Student: The target is a nuclear transport factor 2 family protein from Alphaproteobacteria, or possibly one domain of it.

Its sequence is: MIIEEIRAAIAAKSSALVRRSADDLAALIHPDFLLVTAGGKALTKADYIDVAVRGKFVYHDQQVRELEVRLFGTTAVANMLQDDQYTIEGREVAETFYGLSIFTYVDGRWLWAASQTMLPKSP

The starting binder is a nanobody, numbered sequentially along its chain: QVQLVESGGGLVQAGGSLRLSCAASGITVSTNSMAWYRQDPGKQRALVARIFRSGTLKYDDSVKGRFTISRDNAKNTVHLQMNSLKPEDTAVYYCNARSFREKKKYWGQGTQVTVSS

Co-folded model of the target and the binder:
Amino acid sequence: MIIEEIRAAIAAKSSALVRRSADDLAALIHPDFLLVTAGGKALTKADYIDVAVRGKFVYHDQQVRELEVRLFGTTAVANMLQDDQYTIEGREVAETFYGLSIFTYVDGRWLWAASQTMLPKSP
Amino acid sequence: QVQLVESGGGLVQAGGSLRLSCAASGITVSTNSMAWYRQDPGKQRALVARIFRSGTLKYDDSVKGRFTISRDNAKNTVHLQMNSLKPEDTAVYYCNARSFREKKKYWGQGTQVTVSS
């Protein structure tokens, strides 16, 4: 139920990223959004959309596995494995990240409010 | 056990067409990244075309407009339609699958394409 709503929100965001659609990304992301990249940089909503649409990373696919969701009132905290395929400066990359994402329920839908990704380590 | 079996290679005159097929077992073509690579003697395999799990397509610049990658989910098969073939397209062509879940790449045994002038 809630997990499937969060899965759908993630899928919509990933589709918008692959299509490089600024409007669709903006509709899915909370105004006060904050993302911390695997490299340790903090991006606002405007920063993220700019990088996603005009940056050097061209995403071809992004899908999640092992999604777990915890509900805290109108806030959902999701953790997952995230399989990315993208091109950067002519180089194809396929990488799996461990991700933590926060969604907030606003006006009948889940908005992506915060996220951090990191490279997973072997257990 | 993942197995990829290529077919459809052969000898063709320049300007002709070939359709390569890759029959997959032990892996589902619709839920994995599938590709065709080529190998020239003494060189590493080079990407020709890829179909991502999202349905997005990527082609090497040398084949854009001439080659088309596609998948047939019902037959669990990936195809490479090769049109307007040139002698420079002569190579061994390999089917490739990438599984994120298994963190592995899988290869077929290859099929020879030879384009005569």

Where do they meet?

Tutor: Mostly on the target's strands, around H60, D61, Q63, R65, D83, Q85, E92 and A94. Every structure and outcome here is a model's prediction, not an experimental measurement.

Student: Is the nanobody mutant R53K/K58Y/F100Y/R101D worse at binding than the starting design?

Tutor: Yes, it is predicted to be far worse. Originally, R53 in CDR2 forms salt bridges with target D61 and D83, and K58 rests against target E92. In CDR3, F100 lies across target D83, Q85 and A94, while R101 grazes target R65. The mutant cannot be placed reliably, and no single mutation can yet be blamed.

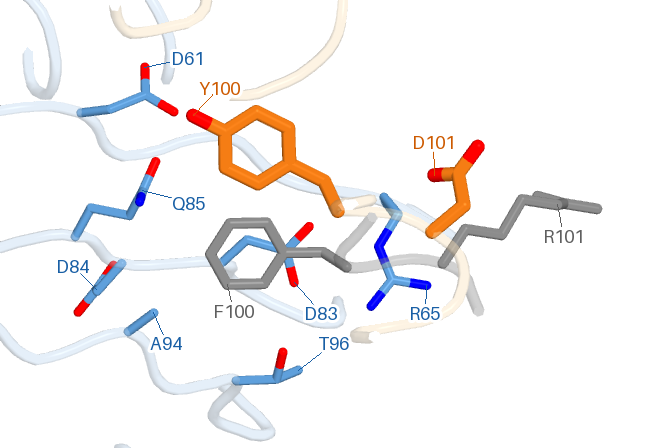
F100Y and R101D laid onto the earlier pose near target R65, D83, Q85 and A94, with old side chains gray, new ones orange and target residues blue. The close-ups each come from a single predicted structure, whose polar contacts are dashed; the discussion ignores those that don't recur across predictions.

Student: What does S33E do to binding?

Tutor: Nothing notable; predicted binding holds steady. In CDR1, serine and glutamate both hydrogen-bond to target Q85, so the added length and charge bring no evident gain. We keep the starting design.

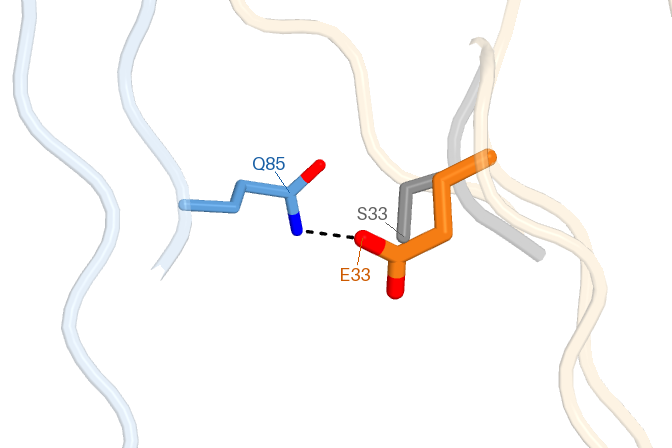
S33E beside target Q85.

Student: Which label fits R50N/R101D: beneficial, detrimental or neutral?

Tutor: Neutral, by prediction. CDR2's R50 gives up a salt bridge with target E92, and asparagine merely brushes target Q85. Position 101 stays marginal to target R65 with either charge. The bridge seems dispensable, unless the mutations offset each other. Neither is kept.

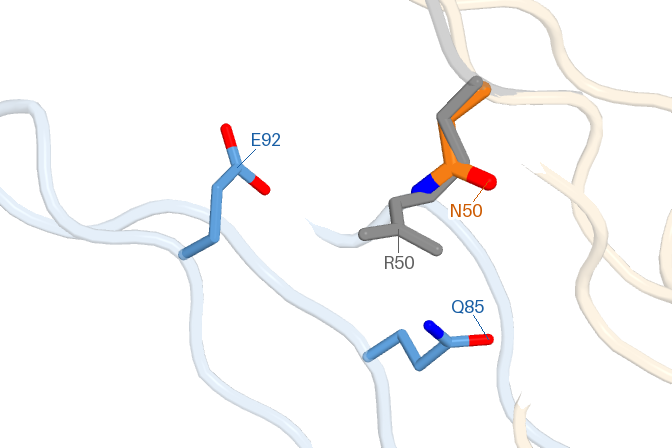
R50N with target Q85 and E92.

Student: Is K58I worse than the starting design?

Tutor: No, it is predicted to be better. Lysine leans on target E92 without a salt bridge, whereas isoleucine touches both E92 and target H60. A branched hydrocarbon probably fits better between the histidine ring and the glutamate's carbon stem. This becomes the best design so far.

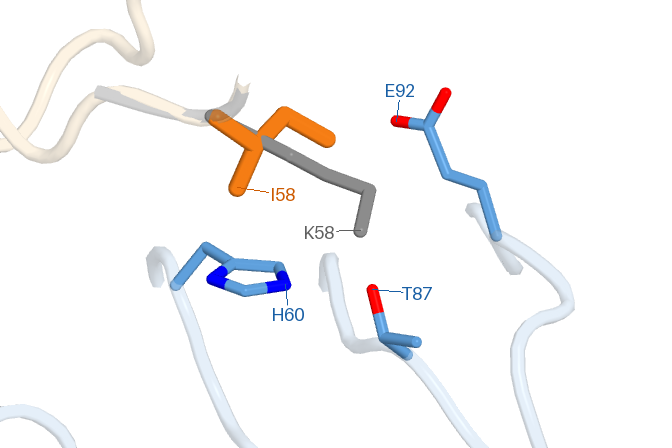
K58I among target H60, T87 and E92.

Student: What does S33T/R50P do?

Tutor: It greatly weakens predicted binding. The binder's S33 bonds to target Q85 and R50 pairs with target E92, but the mutant has no dependable placement. Proline may distort the binder's strand, though threonine's share is unknown.

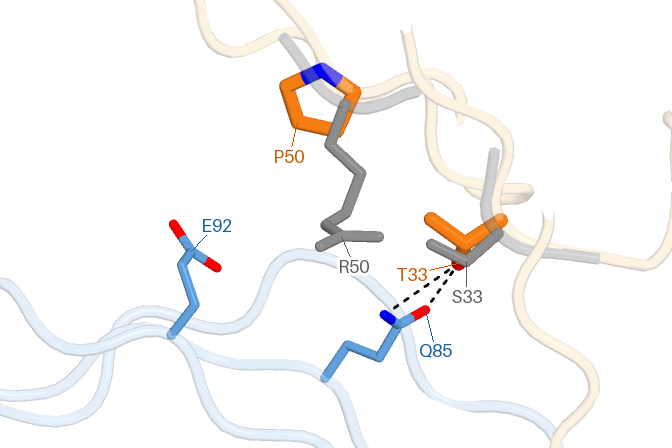
S33T and R50P near target Q85 and E92.

Student: How would you label F100Y alone?

Tutor: Strongly detrimental in the prediction. Phenylalanine covers target D83, Q85 and A94, and with tyrosine no convincing complex emerges. The extra hydroxyl may lack room or a bonding partner. This mutation could be enough to explain the first mutant's result.

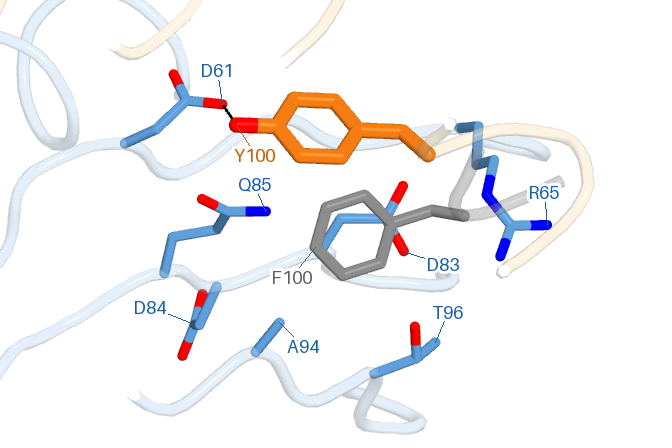
F100Y with target residues including D83, Q85 and A94.

Student: Is R53L worse than the best design so far?

Tutor: No, it is computed to be about equivalent. Leucine loses the salt bridges to target D61 and D83 but still presses against target Q63. Positive charge appears optional here, perhaps because exposed ion pairs compete with water. Arginine stays.

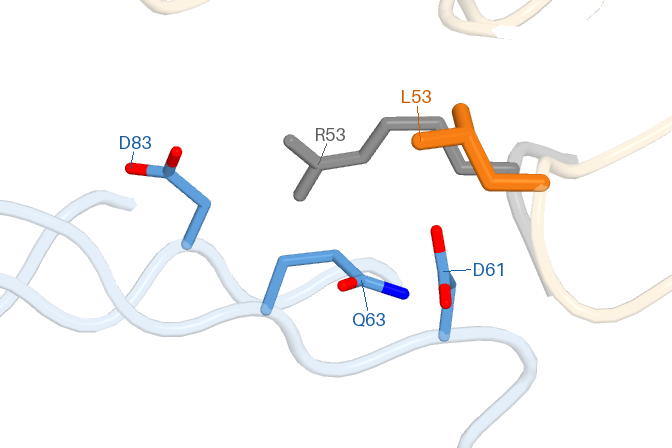
R53L near target D61, Q63 and D83.

Student: What does I58E do to binding?

Tutor: It weakens predicted binding sharply. Isoleucine nestles against target H60 and E92, while the glutamate mutant finds no trustworthy pose. A negative charge so near E92 is probably repelled.

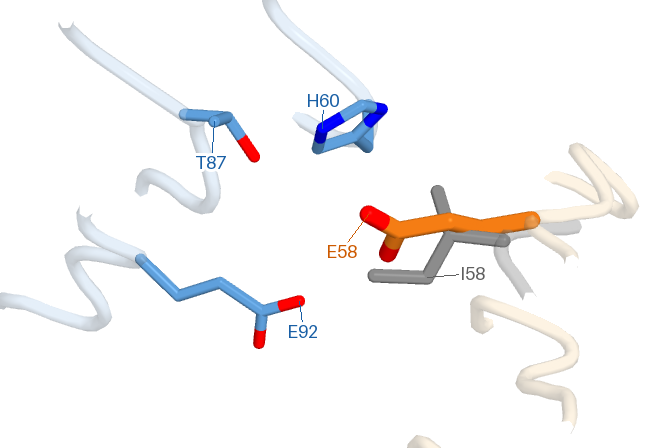
I58E among target H60, T87 and E92.

Student: Choose a label for F52N.

Tutor: Detrimental, by a large predicted margin. The F52 ring in CDR2 sits against target H60, D61 and Q85. With asparagine the binding mode becomes uncertain, plausibly because a small amide cannot replace that broad nonpolar face.

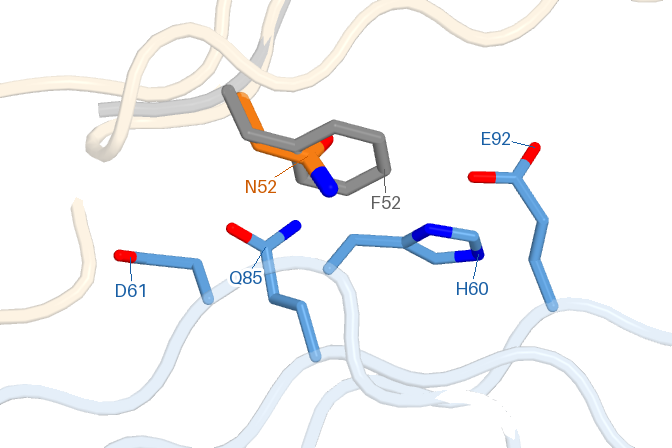
F52N laid onto the earlier pose, near target H60, D61 and Q85.

Student: Is R50N/F52L/F100W/R101Y worse than the best design so far?

Tutor: Yes, it is expected to bind far worse. It replaces both of the binder's interface phenylalanines, the arginine paired with target E92 and the one skimming target R65. No reliable arrangement results. The phenylalanine changes are natural suspects, but neither is isolated.

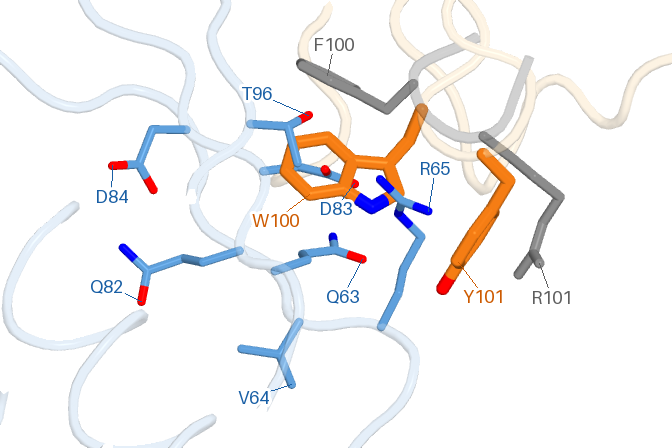
F100W and R101Y laid onto the earlier pose, near target Q63, R65, D83 and T96.

Student: What does F52A/R98Y do?

Tutor: It weakens modelled binding greatly, leaving the pose unresolved. Alanine removes the ring lying against target H60, D61 and Q85, and tyrosine replaces a CDR3 arginine touching target A94. Given F52N, I suspect the missing ring, though this pair cannot prove it.

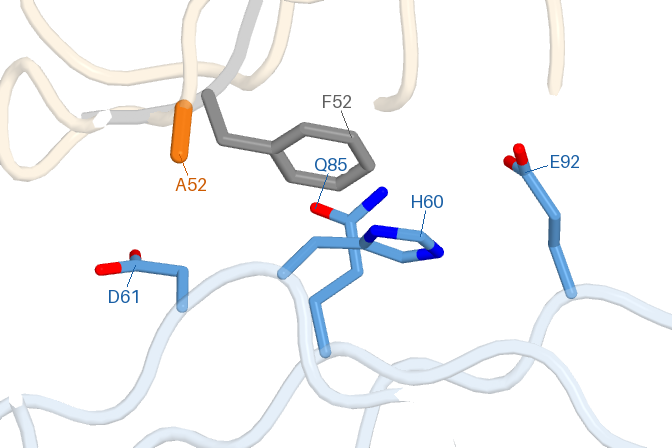
F52A near target H60, D61 and Q85.

Student: Which label suits S33N?

Tutor: Detrimental, with a large predicted loss. Asparagine keeps serine's hydrogen bond to target Q85, but the binder's R50, F52 and R98 lose their packing against target E92, D61 and A94, respectively. The interface may shift, yet the contacts do not explain why the longer glutamate is tolerated.

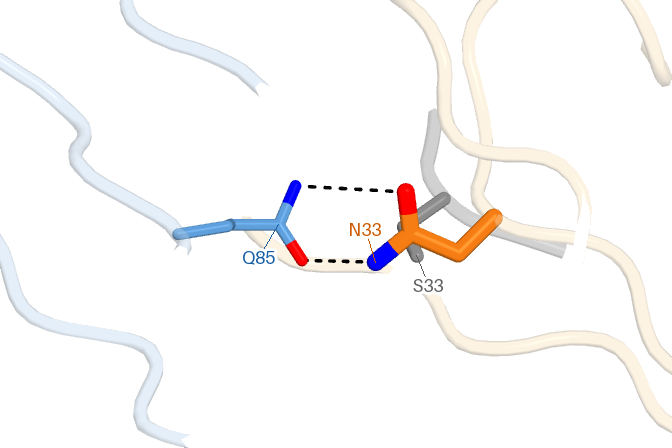
S33N beside target Q85.

Student: Is F52H worse than the best design so far?

Tutor: Yes, far worse in the prediction. Histidine offers a ring in place of the one against target H60, D61 and Q85, yet the complex cannot be modelled with confidence. Phenylalanine's size and nonpolar character together seem to matter.

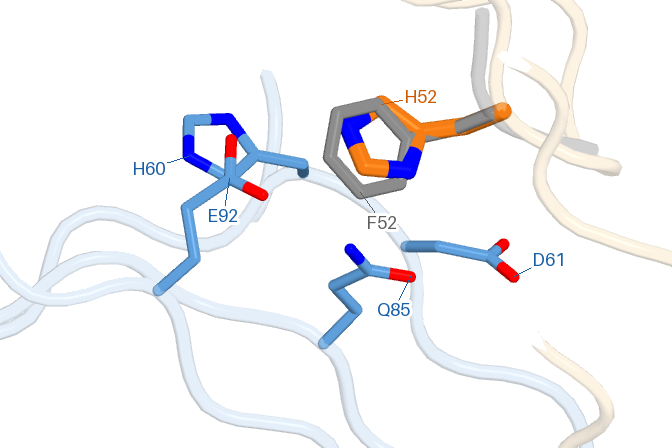
F52H near target H60, D61 and Q85.

Student: What does S54T do to binding?

Tutor: It strengthens predicted binding. This CDR2 position keeps its hydrogen bond to the backbone of target H60 and its packing with target D61, but loses its own backbone's bond to D61. The binder's R53 trades its D83 salt bridge for packing against D61 and a hydrogen bond to Q63. Its R98 gains a bond to target Q85, while F52 slips off D61. The added methyl may settle the loop differently. T54 joins I58 in the best design so far.

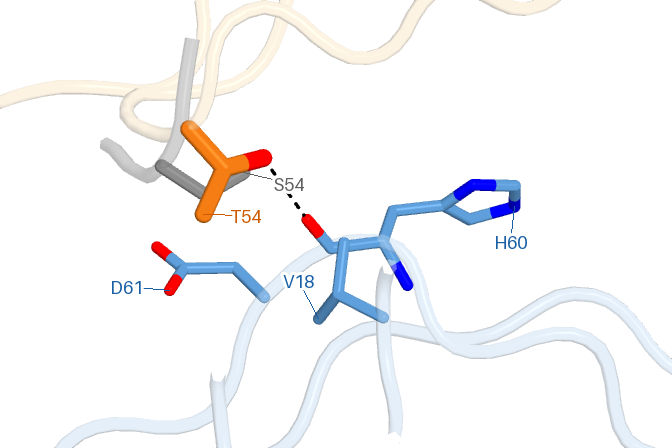
S54T with target V18, H60 and D61.

Student: Beneficial, detrimental or neutral for T56S?

Tutor: Beneficial, as computed. Threonine in CDR2 bonds to the backbone of target H60, while serine both hydrogen-bonds to H60 and rests against it. Dropping the methyl may allow a closer approach, although the binder's R53 loses its packing against target D61. S56 is carried forward.

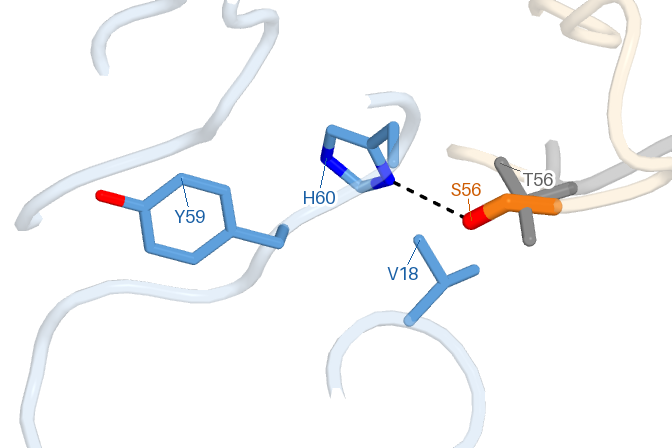
T56S with target V18, Y59 and H60.

Student: Is S33A/R98Y worse than the best design so far?

Tutor: No, it is predicted to be better, and both mutations are kept. The binder's S33 by now only grazes target Q85, as does alanine. Tyrosine exchanges R98's hydrogen bond to Q85 and salt bridge with E92 for contact with target A94, and R53 settles against D61 again. Neither mutation can take sole credit, but the tolerance of tyrosine points to F52A as the problem in F52A/R98Y.

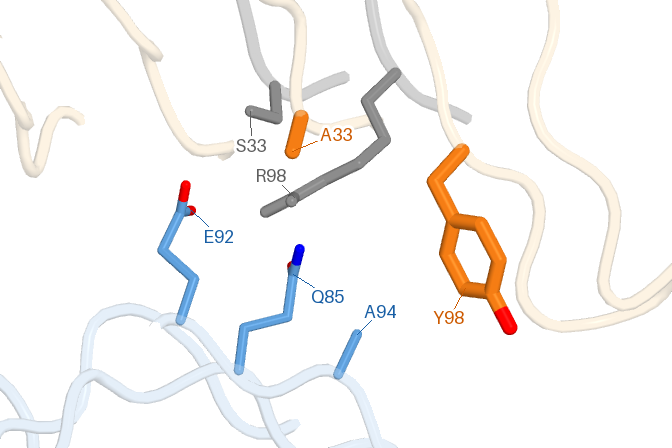
S33A and R98Y near target Q85, E92 and A94.

Student: What does R53H do?

Tutor: It weakens predicted binding severely. Arginine lies along target D61 and Q63, with a salt bridge to the first and a hydrogen bond to the second. The histidine mutant has no credible pose. Since leucine is tolerated in an earlier design, the rigid ring's shape may matter more than the lost charge.

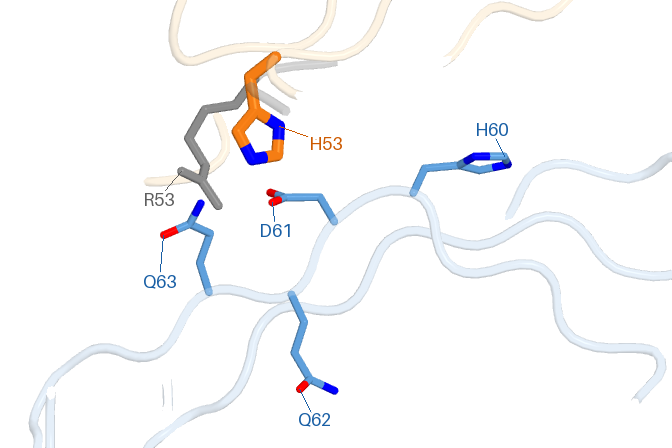
R53H near target H60, D61, Q62 and Q63.

Student: Choose a label for T31E/Y98R/F100M/K103R.

Tutor: Beneficial in the prediction, so all are kept. The restored R98 bonds to target Q85, pairs with E92 and touches A94. Flexible, nonpolar M100 covers the same target residues as phenylalanine: D83, Q85, A94 and E95. In CDR1, T31 skims target Q63, while neither E31 nor either CDR3 residue at 103 makes lasting contact. The gain cannot be assigned to one mutation.

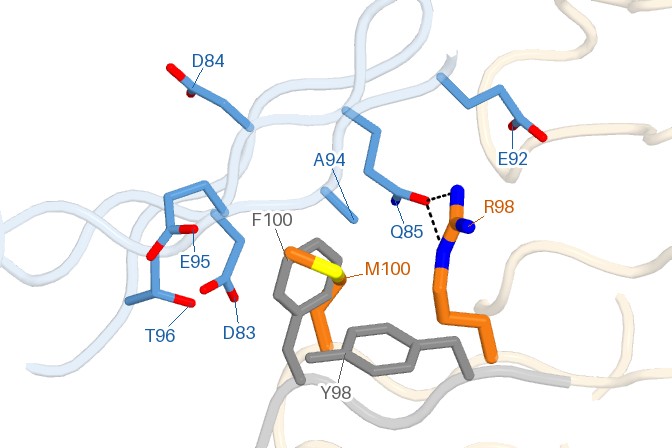
Y98R and F100M with target residues including D83, Q85, E92, A94 and E95.

Student: Which design is best overall?

Tutor: That last one, carrying T31E/S33A/S54T/T56S/K58I/F100M/K103R. It is predicted to bind far better than the start, with a confidently modelled interface.

Its sequence is: QVQLVESGGGLVQAGGSLRLSCAASGITVSENAMAWYRQDPGKQRALVARIFRTGSLIYDDSVKGRFTISRDNAKNTVHLQMNSLKPEDTAVYYCNARSMRERKKYWGQGTQVTVSS

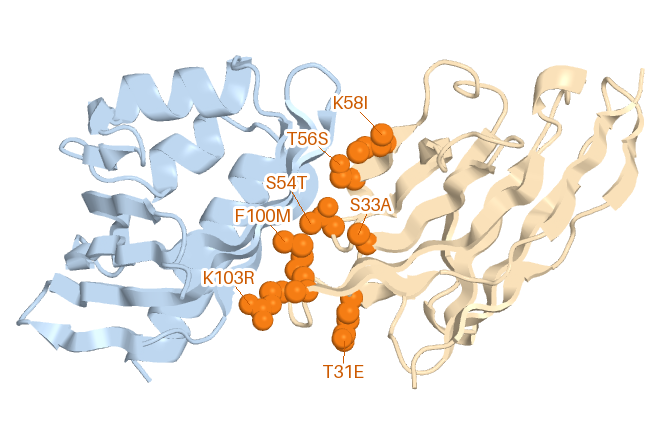
The final complex, with the target pale blue, the binder pale orange and side chains that differ from the start as orange spheres.

Student: So what does this target want from a binder?

Tutor: The predictions favor surrounding target H60 with the binder's CDR2: phenylalanine at 52, isoleucine at 58, and hydroxyls from threonine at 54 and serine at 56. At binder position 100, they favor nonpolar methionine or phenylalanine over target D83, Q85 and A94. Arginines at binder positions 50, 53 and 98 complement target E92, D61 and Q85, although each can be replaced in some setting without a predicted loss.

The predictions argue against smaller, more polar residues at binder position 52, negative charge at 58, tyrosine at 100, histidine at 53 and asparagine at 33, and less certainly against proline at 50. Overall, they suggest that close fit matters more on this polar surface than any single salt bridge.